Mutating a minibinder against an antibiotic biosynthesis monooxygenase

A phenylalanine in a strand, just past a loop with back-to-back prolines, is the landmark of this site on the antibiotic biosynthesis monooxygenase from Candidatus Sericytochromatia bacterium. The binder is a helical miniprotein of 69 residues. All structures and outcomes here are computed, so real binding may differ.

Target: MLTIINQLSVKPAYLDQVEAGFLEHLDLLKSCEGFCGFRFLKPIDESSACIVEVSWRDEAAFEAWKQSEHFKLSHANLGQFREAFTGPPKFGRFSVSADIPLKN

Starting binder: SEFERLMRALDRADASGDSDEIFRVIFAAFDFIGEMGADSPDARRIWDRALEVVDDYQERERREREASQ

Backbone model:
């Protein structure tokens, strides 16, 4: 399983709006082949970045998503969030070596 | 350089107004940012230009919808 971690430099006043933007097309994202999970993490501490975590079955699934309708829709409105961001995102690709779900 | 080639591609895509070309180049811009690192000056410049291209795309879409009313 491949996990993409996207560290976003979001001004605190815009966190809810940015979150809403990421959730707008969630059903389409969930339908993507090889999609495994999505998390939006808001910082508790002022020094922390906002984190978007998306998990994919493998690298091929992630590469296919970059050509998908969800990719186009999610990036078509980036300009409306221009003032929310202070700079480019920092992102990384991670291989998931352990994944132990919590029981509810 | 890869930076200069990508900046020209962003300019051509913006001028064309073609959504498939625009999002193909936006894809390439984000890959460049990932490889160079977000703290790179070139990554900052690519990010800023990519946002302008997306803004221009959205403004063209808005005008076309208004013109069809």

Mutations are always in the binder. Each trial is compared with the current lead, initially the starting design, which the model cannot place confidently on the target.

Trial 1. F23W with F30S, both in helix 2, is predicted to be harmful. One aromatic side chain grows and another gives way to a small hydroxyl group, but neither design docks convincingly, so contacts offer no explanation.

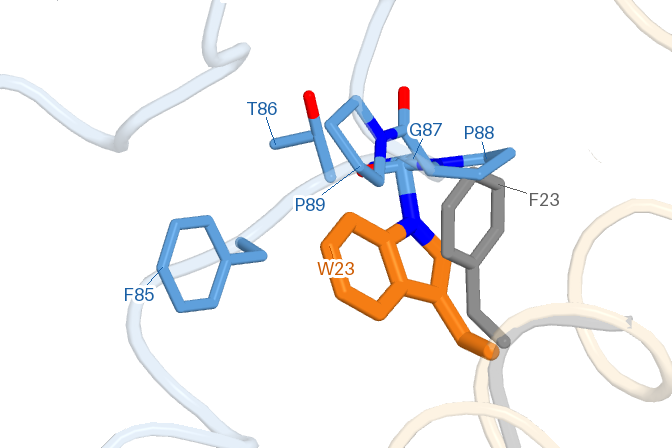
F23W near target F85 to P89, with the old binder laid onto the new pose, the old side chain gray, the new one orange and target residues blue. Only one of the repeated predictions is pictured each time, with dashes for its possible hydrogen bonds; the text follows the consensus of the predictions, so the two can differ.

Trial 2. W47H, in helix 3, is predicted to be damaging. Histidine is smaller and more polar than tryptophan, but with placement still uncertain, this says little about what the position needs.

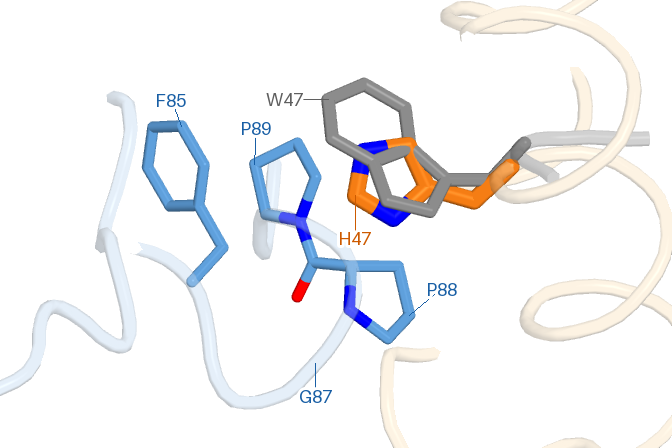
W47H with target F85, G87, P88 and P89.

Trial 3. For F23N, the prediction is a destabilized complex. A polar amide replaces the ring, again with no reliable pose to interpret. The starting design remains the current lead.

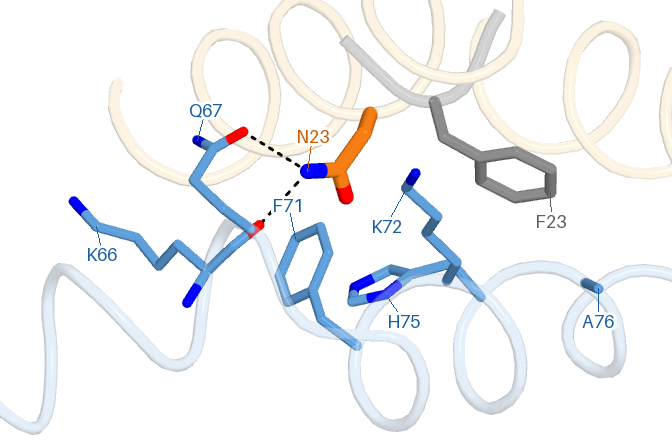
F23N with target K66, F71, K72, H75 and A76.

Trial 4. Together, G34E in helix 2 and A43S in helix 3 are predicted to stabilize the complex, and a credible pose emerges. E34 lies against target F91 and forms a salt bridge with R93, while S43 only grazes P88. Glutamate offers both a short hydrocarbon stretch and a negative tip, making it the likelier contributor, though the mutations are not separated. Both are kept.

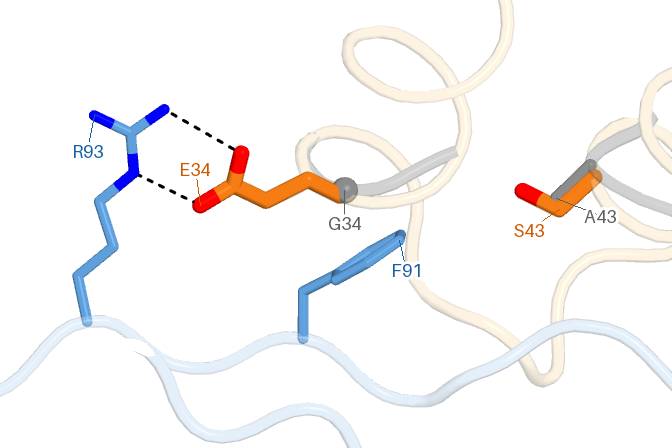
G34E and A43S, with target F91 and R93.

Trial 5. D48W plus L51Y, in helix 3, is predicted to be harmful. In the current lead, D48 just brushes target R82, and L51 rests on L78 and R82. With the larger aromatics, placement becomes uncertain, perhaps through crowding.

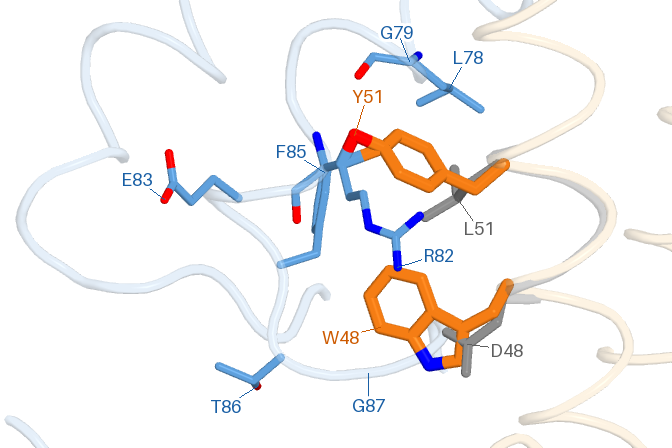
L51Y and D48W, with target L78, G79, R82 and F85.

Trial 6. Combining W47N and Q58H is predicted to be severely damaging. W47 covers the target loop at F85, G87, P88 and P89 and hydrogen bonds to the G87 backbone. Q58 hydrogen bonds to N77 and the A76 backbone. The variant has no dependable pose. Asparagine may be too small for the loop, or histidine may not reach glutamine's partners.

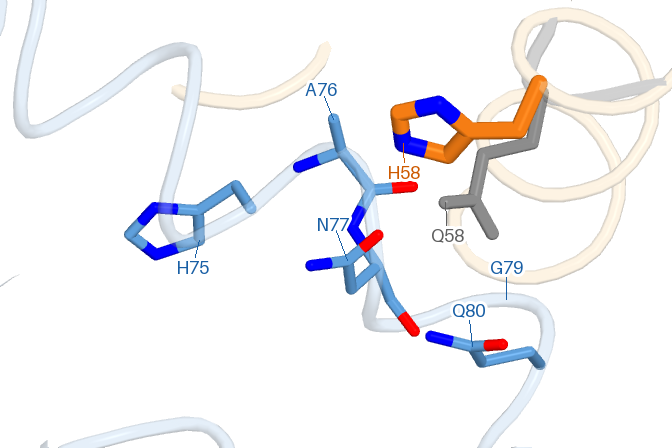
Q58H near target A76 and N77, with the variant laid onto the earlier design's pose.

Trial 7. F27V, in helix 2, is predicted to stabilize the complex greatly. Valine keeps phenylalanine's contacts with target K66 and F71, and binder I26 now reaches F71 too. The smaller side chain probably lets the helix settle more snugly. V27 joins the current lead.

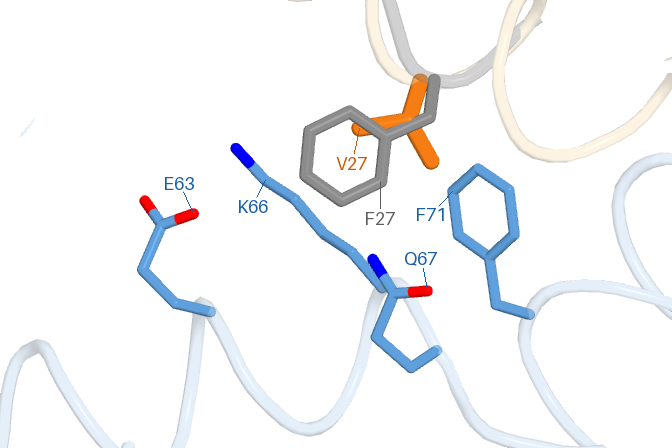
F27V with target E63, K66, Q67 and F71.

Trial 8. On this background, W47H is predicted to be advantageous, and it is carried forward. Histidine stays on target P88 and P89 but gives up tryptophan's contacts with L78, F85 and G87. A compact ring may be enough against the prolines, although the contacts do not explain the gain. The contrast with trial 2 shows how much a mutation can depend on its surroundings.

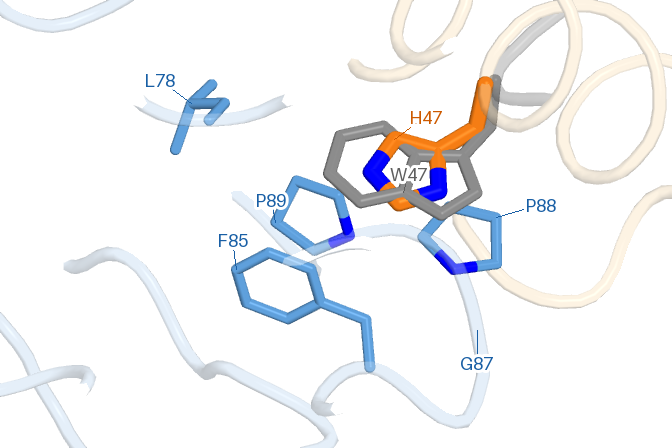
W47H with target L78, F85, G87, P88 and P89.

Trial 9. A strongly destabilized complex is predicted for E52R with D55E, in helix 3. R52 presses against target R82, which E52 hardly reaches. E55 retains aspartate's G79 contact and R82 salt bridge, and adds packing on R82. Repulsion between the arginines is a plausible cause, but the longer acid could also contribute.

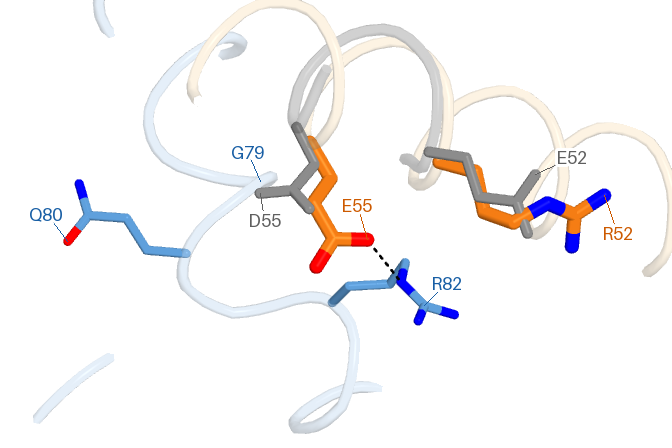
D55E and E52R, with target G79, Q80 and R82.

Trial 10. D55L paired with Q58K is predicted to be helpful. Leucine stays on target G79 without the R82 salt bridge, and lysine keeps the N77 hydrogen bond while leaving A76. A nonpolar side chain may suit the exposed backbone at glycine, and the salt bridge appears dispensable. Neither mutation can be credited alone, and both enter the current lead.

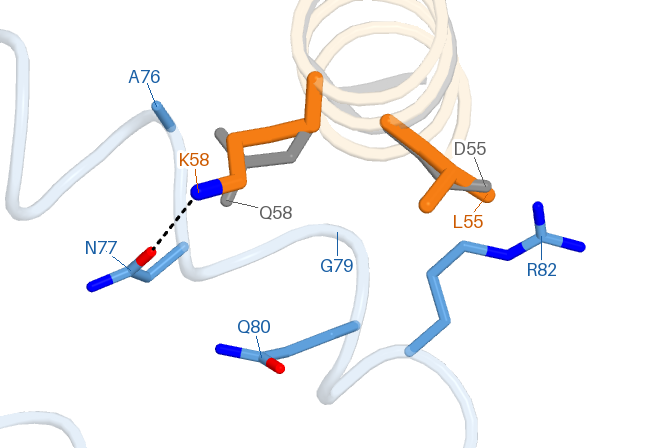
D55L and Q58K, with target A76, N77, G79 and R82.

Trial 11. I33V in helix 2 and V54F in helix 3 are jointly predicted to be very harmful. I33 sits on target P89 and F91, and V54 on H75 and A76, whereas the variant cannot be placed reliably. Shortening the first may loosen its packing, and a ring at the second may push the helices apart.

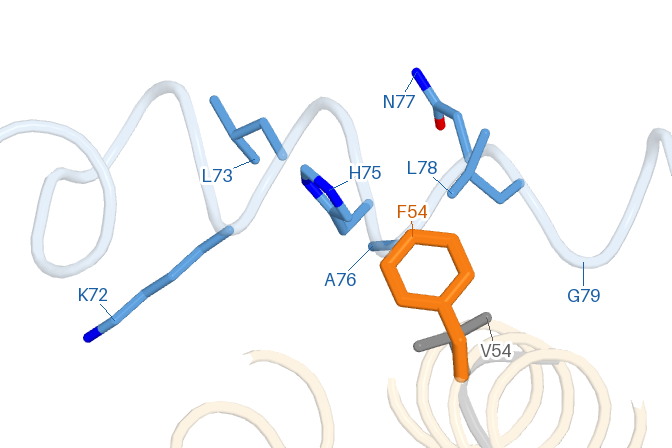
V54F near target H75 and A76, with the variant laid onto the earlier design's pose.

Trial 12. E34G with K58F is predicted to destabilize the complex sharply, leaving its geometry uncertain. Glycine can neither cover target F91 nor pair with R93, and phenylalanine lacks lysine's hydrogen bond donor for N77. Either loss could matter.

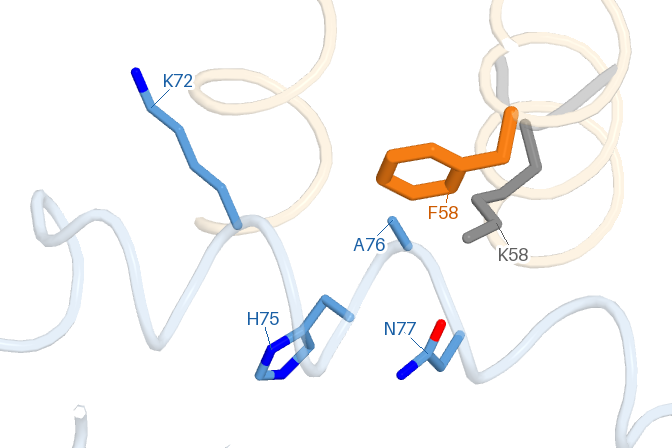
K58F near target A76 and N77, with the variant laid onto the earlier design's pose.

Trial 13. The pair H47W and L55Y is predicted to be damaging. Tryptophan keeps the contacts H47 now makes with target F85, P88 and P89, and hydrogen bonds to the G87 backbone. Tyrosine extends from G79 to R82. However, binder F30 and I33 both lose P89, suggesting that the added bulk displaces helix 2.

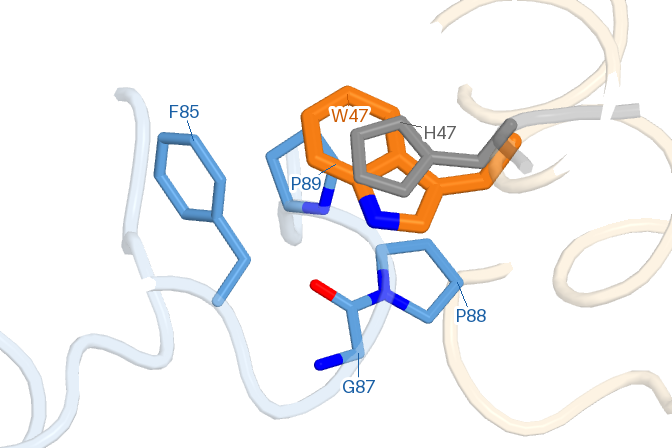
H47W with target F85, G87, P88 and P89.

Trial 14. For E34Y with V54M, the predicted effect is highly damaging. Tyrosine lies on target F91 and R93 but cannot form the salt bridge, and methionine keeps H75 while losing A76. Elsewhere, binder F23 moves from A76 to F71, L55 gains Q80, I26 loses H75 and F30 loses L78. The larger side chains seem to shift the whole interface.

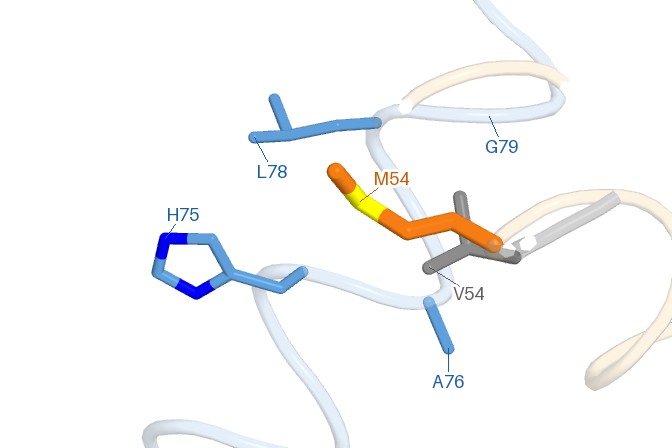
V54M with target H75, A76, L78 and G79.

Trial 15. F23Y adds only a hydroxyl, yet is predicted to be very harmful. Tyrosine still touches target K72 and hydrogen bonds to its backbone, but leaves A76. Binder I33 also loses P89, V54 loses H75 and Y57 loses A76. Accommodating the polar group apparently costs packing well beyond this position.

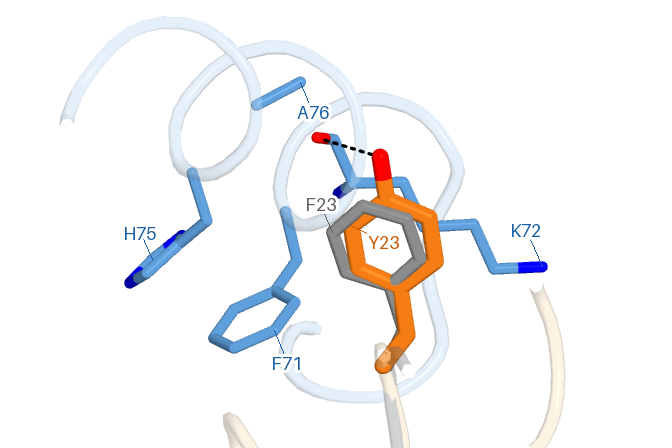
F23Y with target F71, K72, H75 and A76.

Trial 16. F23N with E34F is predicted to destabilize the complex severely. Asparagine holds target K72 but not A76. F34 trades the salt bridge for packing on I4, F62, F91 and R93. Binder F30 leaves L78 and P89 for F62, W65 and K66, and H47 loses P89. The binder seems to slide away from the proline loop, and its new contacts do not compensate.

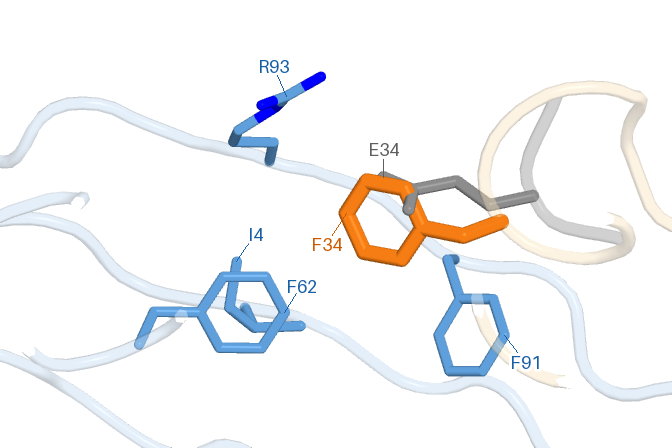
E34F with target I4, F62, F91 and R93.

The best design is the one from trial 10, carrying F27V, G34E, A43S, W47H, D55L and Q58K. It has a confidently modelled interface and is predicted to form a far more stable complex than the start.

Final binder: SEFERLMRALDRADASGDSDEIFRVIVAAFDFIEEMGADSPDSRRIHDRALEVVLDYKERERREREASQ

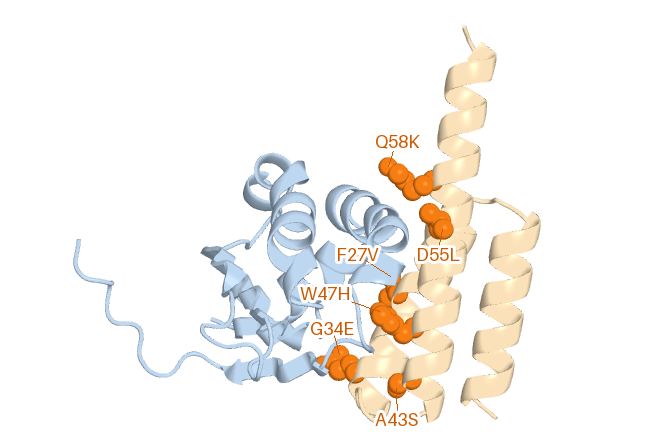
The final complex, with the target pale blue, the binder pale orange and side chains that differ from the start as orange spheres.

The predictions favor a nonpolar core with polar edges. On binder helix 2, that means phenylalanine at 23 against target K72 and A76, a small hydrophobe at 27 beside F71, and I26, F30 and I33 spanning F71, H75, L78, P89 and F91. Acids at 31 and 34 pair with target K66 and R93. On helix 3, the predictions favor a compact ring at 47 against the prolines, modest aliphatic side chains at 51, 54 and 55 along target H75 to R82, and a flexible hydrogen bond donor at 58 for N77. Binder R44 adds a hydrogen bond to the T86 backbone.

They disfavor polar groups at 23 and a large ring at 27. With less certainty, since these come from paired mutations, they also disfavor losing the acid at 34, adding bulk at 51, 54 or 55, and placing a positive charge beside target R82. Extra contacts at one position tend not to pay when they disturb the packing around target A76 and P89.